# A nanobody on the mixed acidic and apolar face of an Inhibitor I9 domain

The target was an Inhibitor I9 domain-containing protein from Agaricineae. The site considered here posed a mixed chemical problem. Its strands offered acidic side chains (Glu19, Asp77, Glu80) beside aromatic ones (Tyr51, Tyr78), while the adjoining loops exposed apolar residues (Ala53, Ile54, Leu55, Ile84) next to a further acid, Asp82. A binder therefore needed greasy surface, polar partners and positive charge, each in the right place.

The binder was a nanobody, numbered sequentially along the chain shown. In the starting model, its Phe33, Leu50, Phe52 and Leu106 covered apolar parts of the target, Tyr57 and Ser55 hydrogen-bonded to Asp77 and Glu80, and Arg101 formed a salt bridge with Asp82. Structures and binding outcomes alike were computed, and none was measured at the bench.

Target sequence: MSGSTYFVRRLSTRLTSPEYIVVFKSTATKEQIDNYANEVNNNGGKVTHRYDAILDGFAAVIPDHFLNSLQASDIIDYIEPDGIVTTQ

Starting nanobody sequence: EVQLVESGGGLVQPGGSLRLSCAASGRTSSINFMGWFRQAPGQEREFVALIFLSSGYTDYSDSAKGRFTISRDNAKNTVYLQMNSLKPEDTGVYFCAANLRGRPDLDYWGQGTQVTVSS

Predicted structure:
């Protein structure tokens, strides 16, 4: 088990749009989170909503080529795969 | 609509333990994550812990880390908060809340269960 995201399985089953929940560390500022949300939108993804008051993060469709950049971030805590890979 | 019912609160001595339960009913398949929040008299409600029901990923407040464990039983649509090494500052009303897939907020809240830590 690679211990990373659900990423590898998604590449083998491309029947559904990949959506993720990006969860930030408590040290992240609102401006930093906004900047990451904008970067997702600017890099072929789509932020679907923010969790501002409850969870430091957002939900987004994130292309594979940008997901690796997010996983390298010092202020992102976890990237949750949103939904279960559907059977073909 | 989702309904949440908390249970397991009570009076306990410092250093003791309690296990809270939150049973969800209704459209539970739409629930994305659930969490526990607490409120002491005269204080704002504060985050304690959350769990994503699909993956089991958990997050904790600084005050809960190392002492509290959130868990889930998806077959029963129930989440639990195991609270160990309780301190008087943990006293308050503990609320269960649920986020639905596609929604930005916690739209569903239980009525709360009282936890009192006192010698």

Each mutant was built on the template, meaning the best design reached by that point.

1. The first mutant carried asparagine 32 to leucine, in CDR1. Asn32 had made only slight contact with the target's Ile21, Tyr51 and Asp82. Predicted binding rose relative to the template, and the mutant became the new template. Leu32 now packed against Ile21, and the binder's Ser55 added a hydrogen bond to Tyr78, although Phe33 lost its packing on Tyr51. An apolar side chain probably suits Ile21 better than a polar amide does.

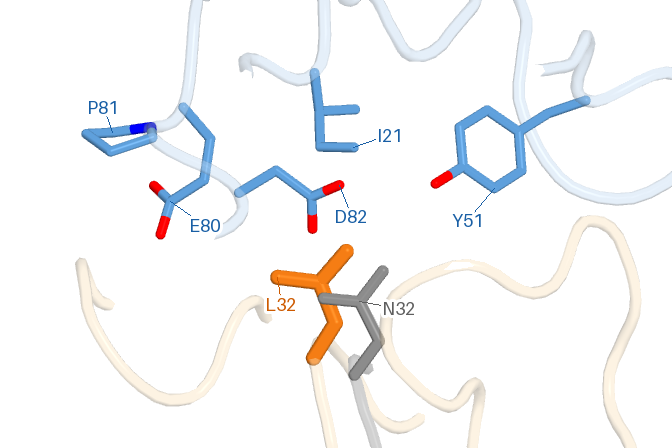
Asparagine 32 to leucine, with the old side chain in gray, the new one in orange and target residues including Ile21, Tyr51 and Asp82 in blue. Only one of the repeated predictions is pictured each time, with dashes for its possible hydrogen bonds; only those that persist from model to model count as bonds in the text.

2. The next mutant combined serine 54 to lysine (CDR2) with arginine 101 to lysine (CDR3). In the template Ser54 lay at the margin of Glu80, and Arg101 had only a light contact with Asp82. The pair was predicted to be a setback, and the template was kept. Both lysines stayed as loosely placed as their predecessors, and Phe33 regained its packing on Tyr51. These contacts do not explain the loss.

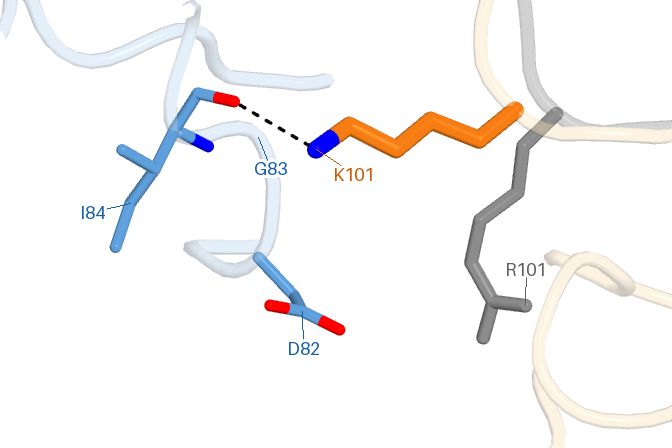
Arginine 101 to lysine, shown with the target's Asp82, Gly83 and Ile84.

3. Three mutations followed together: serine 54 to threonine, asparagine 99 to glutamine and leucine 106 to lysine. Ser54 and Asn99 had touched Glu80 and Tyr51 only lightly, whereas Leu106 packed on the target's Ile54. The mutant was likely a much poorer binder than the template, which stood. The model gave no reliable placement for the new side chains. A charged lysine facing apolar Ile54 may have contributed, but the mutations were not separated.

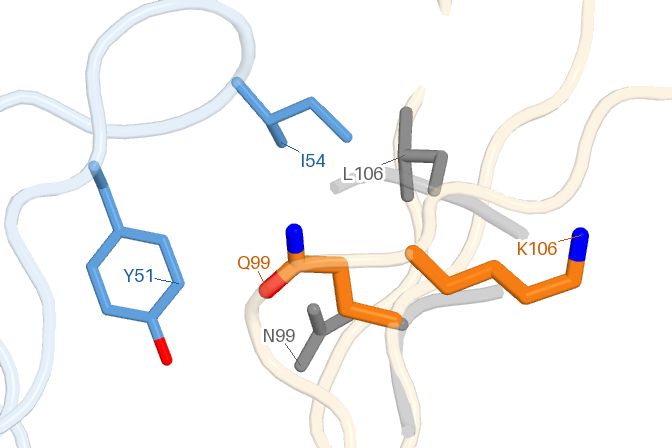
Asparagine 99 to glutamine and leucine 106 to lysine, shown with the target's Tyr51 and Ile54.

4. This mutant joined tyrosine 57 to isoleucine, arginine 101 to asparagine and aspartate 105 to valine. Tyr57 had packed on the target's Val23, Asp77 and Tyr78 and hydrogen-bonded to Asp77, while Arg101 and Asp105 sat lightly near Asp82 and Ile54. If tested, it should come out far behind the template, which was retained. The predicted pose was too uncertain to read new contacts. Loss of positive charge near Asp82 is one plausible factor among the three changes.

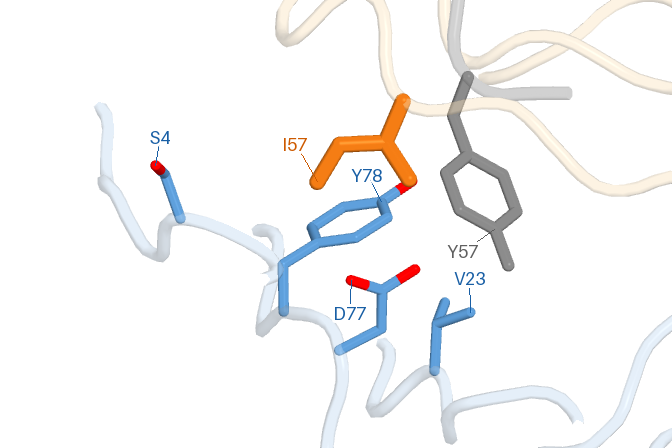
Tyrosine 57 to isoleucine, shown with target residues including Val23, Asp77 and Tyr78.

5. Serine 54 to arginine, tyrosine 57 to arginine and arginine 103 to threonine were introduced together. Ser54 had brushed Glu80, Tyr57 had its contacts with Val23, Asp77 and Tyr78, and Arg103 lay loosely by His49 and Tyr51. The combination was predicted to be detrimental to binding the target, and the template did not change. No trustworthy pose was obtained. Arginines near Glu80 and Asp77 should have been favorable by charge, so the cause remains open.

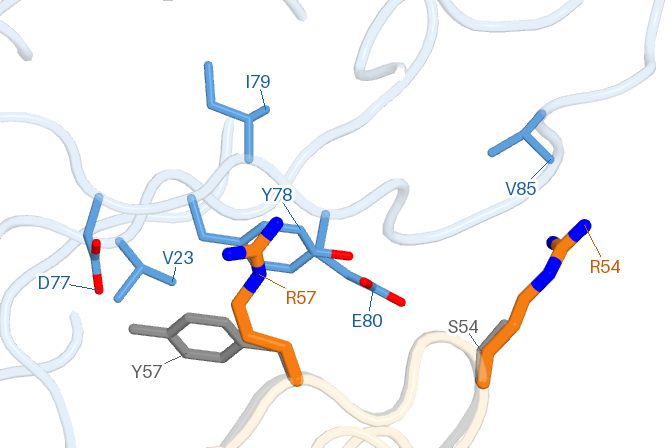
Tyrosine 57 to arginine and serine 54 to arginine, laid onto the earlier design's pose, with target residues including Asp77, Tyr78 and Glu80.

6. Asparagine 99 to alanine was made alone, in CDR3, where Asn99 had a marginal contact with Tyr51. The mutation lowered predicted binding, and the template remained. Ala99 had no lasting contact with the target. Elsewhere, Phe37 gained packing on Ile54, but Phe33 lost its own packing there and Tyr57 lost Val23. The shorter side chain probably could not keep even the light contact with Tyr51.

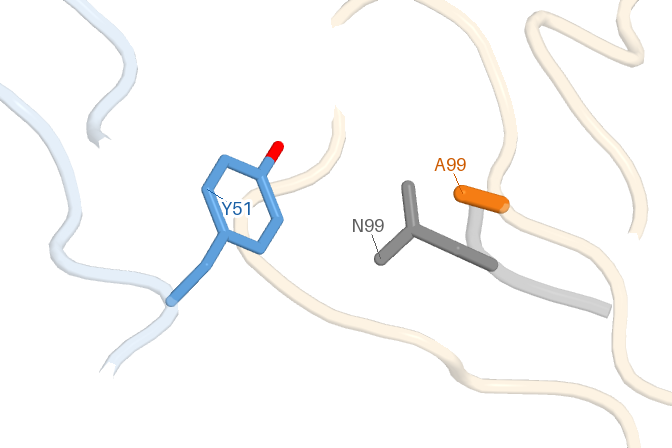
Asparagine 99 to alanine, shown with the target's Tyr51.

7. The following mutant carried tyrosine 57 to arginine, asparagine 99 to threonine and arginine 103 to serine. Tyr57 still supplied packing and the hydrogen bond to Asp77, while Asn99 and Arg103 made light contacts around Tyr51 and His49. Predicted binding went down relative to the template, which was kept. The new side chains could not be placed with confidence. Arginine 57 had also appeared in an earlier losing mutant, but always with companions, so it cannot be blamed alone.

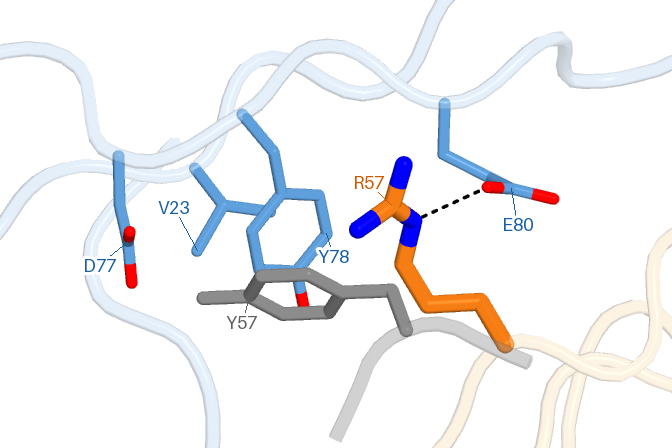
Tyrosine 57 to arginine, shown with the target's Val23, Asp77, Tyr78 and Glu80.

8. Serine 55 to glycine was tested singly in CDR2. Ser55 had hydrogen-bonded to the target's Tyr78 and Glu80. The mutation was likely an improvement, and it was carried into the template. Gly55 itself made no steady contact, but the neighboring Ser54 now hydrogen-bonded to Glu80, and Phe52 gained packing on Leu55 and Tyr78. The added aromatic packing probably outweighed the lost serine contacts.

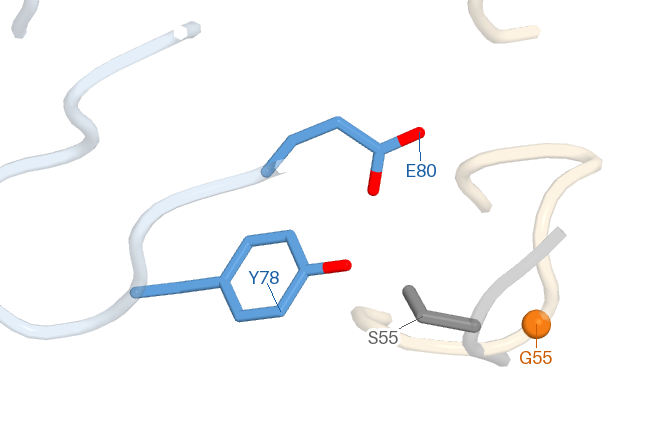
Serine 55 to glycine, shown with the target's Tyr78 and Glu80.

9. Serine 54 to arginine was next paired with tyrosine 57 to glycine. Ser54 now held the hydrogen bond to Glu80, and Tyr57 kept its contacts with Val23, Asp77 and Tyr78. The pair was likely a much poorer binder than the template, which was unchanged. Glycine has no side chain with which to replace the tyrosine's contacts. Whether Arg54 offered any compensation could not be judged, because the pose was unreliable.

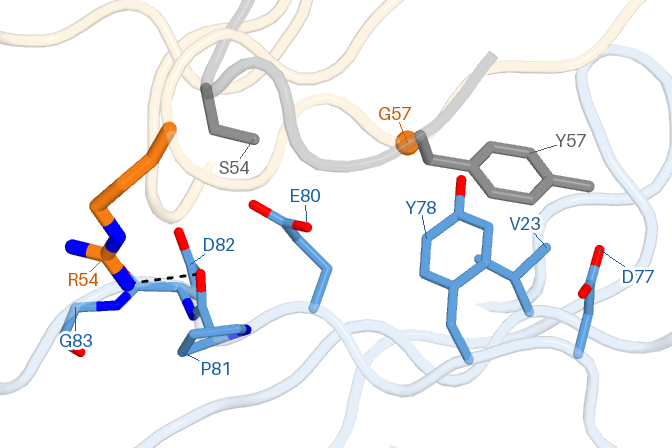
Tyrosine 57 to glycine and serine 54 to arginine, shown with target residues including Asp77, Tyr78, Glu80 and Asp82.

10. Isoleucine 31 to leucine was combined with asparagine 99 to glutamine. Ile31 had no steady contact with the target, and Asn99 only a slight one with Tyr51. If tested, this mutant should come out far behind the template, which was kept. Gln99 did pack on Tyr51, and Phe52 gained Val23, but Ser54 lost its hydrogen bond to Glu80. That loss may have contributed, though it hardly accounts for so large a fall.

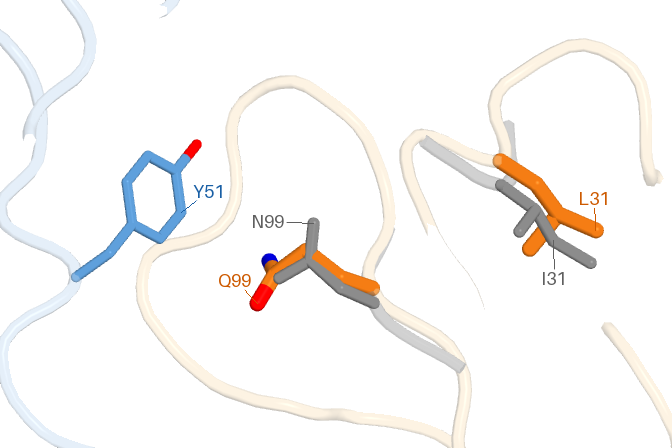
Asparagine 99 to glutamine and isoleucine 31 to leucine, shown with the target's Tyr51.

11. Serine 54 to arginine and tyrosine 57 to glycine then returned, this time with asparagine 99 to glutamine. The old contacts were those of Ser54 with Glu80, Tyr57 with Val23, Asp77 and Tyr78, and Asn99, lightly, with Tyr51. The trio was predicted to be beneficial for binding the target and became the template. The pose shifted. The Arg54 side chain hydrogen-bonded to the backbone of Asp82 and packed on Asp82 and Ile84, Gly56 and Gly57 made backbone hydrogen bonds to Glu80, and Gln99 and Leu32 packed on Tyr51. Pro104 lost His49, and Asp59 again lay near the like-charged Asp77. Because the same pair had failed without Gln99, the glutamine probably made the difference in this setting.

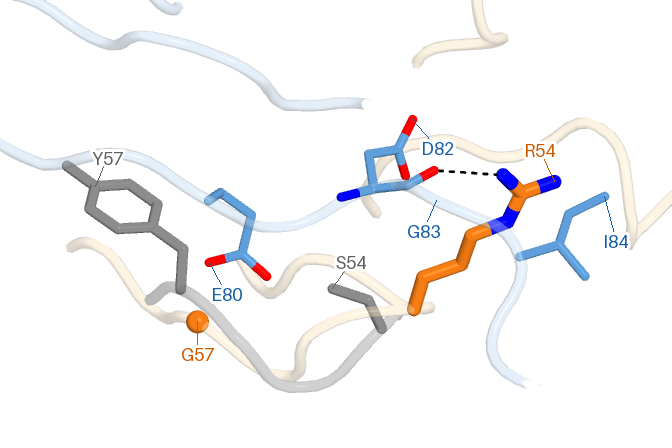
Serine 54 to arginine and tyrosine 57 to glycine, with the old binder laid onto the new pose and the target's Glu80, Asp82, Gly83 and Ile84.

12. Isoleucine 31 to leucine was now tried alone, at a position still without steady target contact. It lowered predicted binding, and the template stood. Leu31 touched nothing either, yet the pose shifted. Arg101 gained a backbone hydrogen bond to Tyr51 and Pro104 packed on His49 and Tyr51, while Gly102 lost its backbone hydrogen bond to Tyr51 and Leu106 its packing on Ile54. The effect was presumably indirect, perhaps through the lost apolar contact at Ile54.

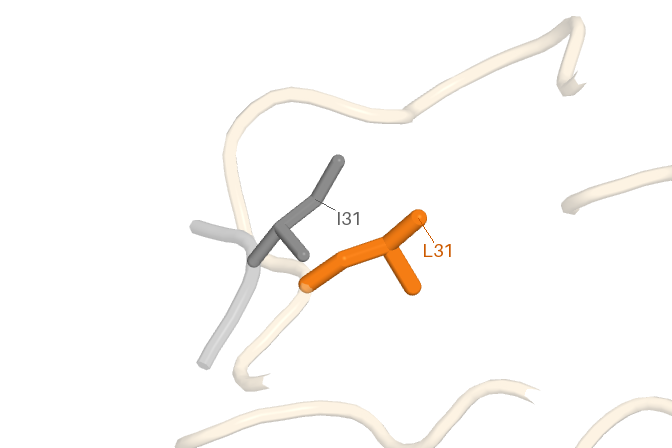
Isoleucine 31 to leucine, a position with no target residue close enough to be drawn.

13. Glycine 55 to serine, glycine 57 to arginine and leucine 100 to arginine were combined. Gly55 had skirted Glu80 and Pro81, Gly57 had its backbone hydrogen bond to Glu80, and Leu100 lightly touched Tyr51. Predicted binding fell sharply relative to the template, which was retained. No dependable pose emerged. Added side chains at 55 and 57 may have crowded the close approach to Glu80, but the three changes cannot be disentangled.

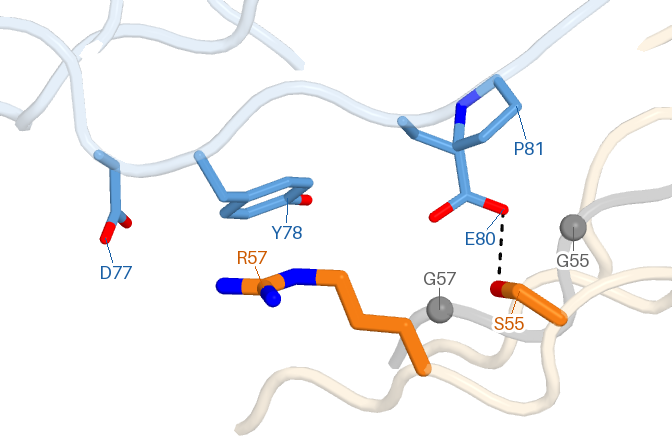
Glycine 57 to arginine and glycine 55 to serine, shown with the target's Asp77, Tyr78, Glu80 and Pro81.

14. This mutant carried leucine 32 to methionine, arginine 54 to tyrosine and arginine 101 to isoleucine. Leu32 had packed on Ile21 and Tyr51, Arg54 had engaged Asp82 and Ile84, and Arg101 had formed a salt bridge with Asp82. The combination was likely a severe setback, and the template did not move. The new contacts could not be resolved. Removing two positive charges from around Asp82 offers a reasonable, though unisolated, explanation.

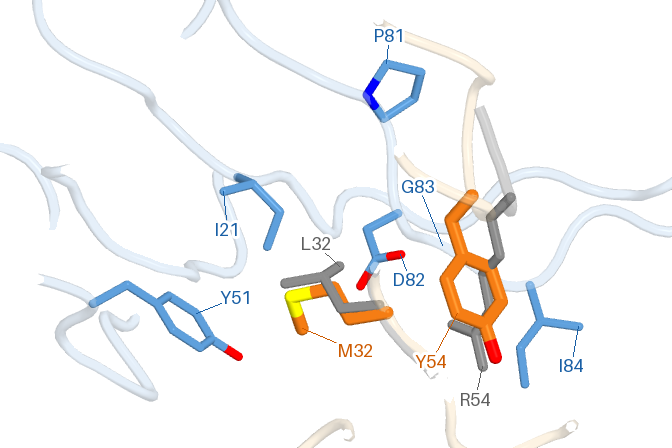
Arginine 54 to tyrosine and leucine 32 to methionine, laid onto the earlier design's pose, with target residues including Ile21, Tyr51, Asp82 and Ile84.

15. Glycine 56 to histidine, arginine 101 to tryptophan and glycine 102 to tyrosine were made together. Gly56 and Gly102 had given backbone hydrogen bonds to Glu80 and Tyr51, and Arg101 the salt bridge with Asp82. The mutant was likely a far poorer binder than the template, which was kept. The pose was again uncertain. Tryptophan cannot supply the charge that paired with Asp82, which may be part of the reason.

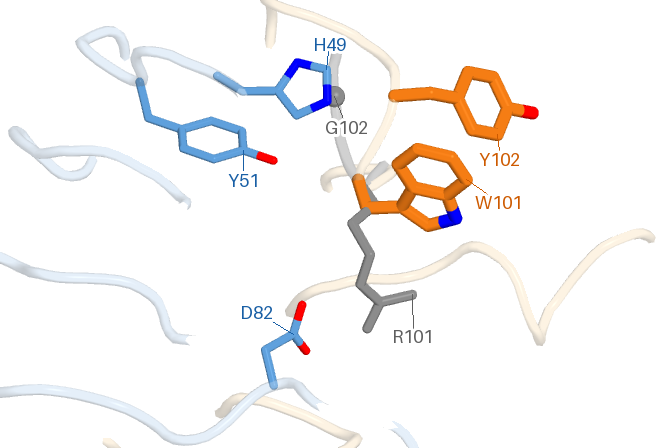
Arginine 101 to tryptophan and glycine 102 to tyrosine, laid onto the earlier design's pose, with the target's His49, Tyr51 and Asp82.

16. Leucine 100 to arginine was paired with arginine 103 to serine. Both old residues had made only light contact with Tyr51. If tested, the pair should come out ahead of the template, which it replaced. Arg100 still only grazed Tyr51, but Ser103 made a backbone hydrogen bond to His49 and Asp105 packed on Ala53, while Gln99 lost its packing on Tyr51. The smaller serine may have eased the backbone's approach to His49, although neither mutation was tested alone.

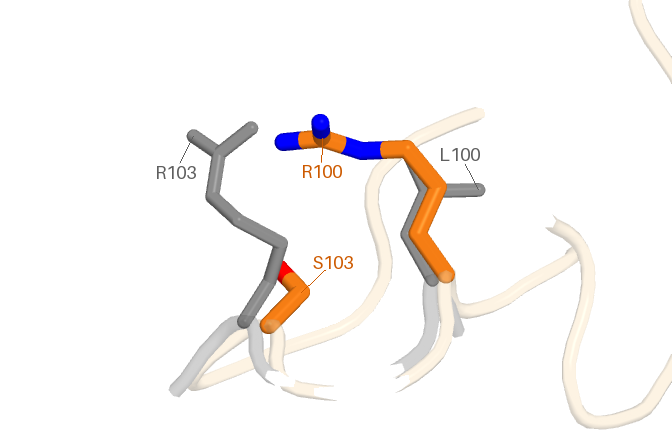
Arginine 103 to serine and leucine 100 to arginine, with no target residue close enough to be drawn.

This last mutant was the best design overall, and its predicted binding was far better than that of the starting nanobody.

Final nanobody sequence: EVQLVESGGGLVQPGGSLRLSCAASGRTSSILFMGWFRQAPGQEREFVALIFLRGGGTDYSDSAKGRFTISRDNAKNTVYLQMNSLKPEDTGVYFCAAQRRGSPDLDYWGQGTQVTVSS

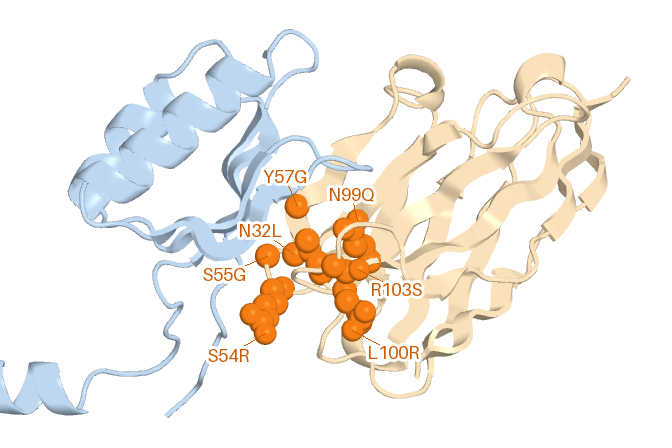
The whole final complex, with the target in pale blue, the binder in pale orange and the side chains that differ from the start as orange spheres.

**What this target wants from a binder**

The predictions favored an apolar core flanked by positive charge. Leucine at 32 suited the target's Ile21 and Tyr51, while Phe33, Phe37 and Leu106 covered Ile54, and Phe52 packed on Leu55 and Tyr78. A charged residue at 106 is best avoided, although lysine there was tested only in company.

Around Asp82, arginine was favored at 101. Lysine, asparagine, isoleucine and tryptophan all accompanied losses, though never alone. Arginine at 54 reached Asp82 and Ile84 in the final model, but its value depended on context: with glycine 57 it failed when residue 99 was asparagine and succeeded when it was glutamine. Alanine at 99 was unfavorable by itself.

Near Glu80, small residues served best. Glycine 55 was favored on its own evidence, and glycines 56 and 57 contributed backbone hydrogen bonds. Tyrosine 57 had worked in the earlier pose, whereas arginine there lost in every combination tried. Glycine 102 likewise met His49 and Tyr51 through its backbone, and a bulky replacement was part of a losing mutant. Serine 103 joined it at His49, but only its pairing with arginine 100 was favored.

Finally, isoleucine 31 is better left alone: it touched nothing on the target, yet its change to leucine was predicted to weaken binding. Positions outside the contact surface can still matter to the pose.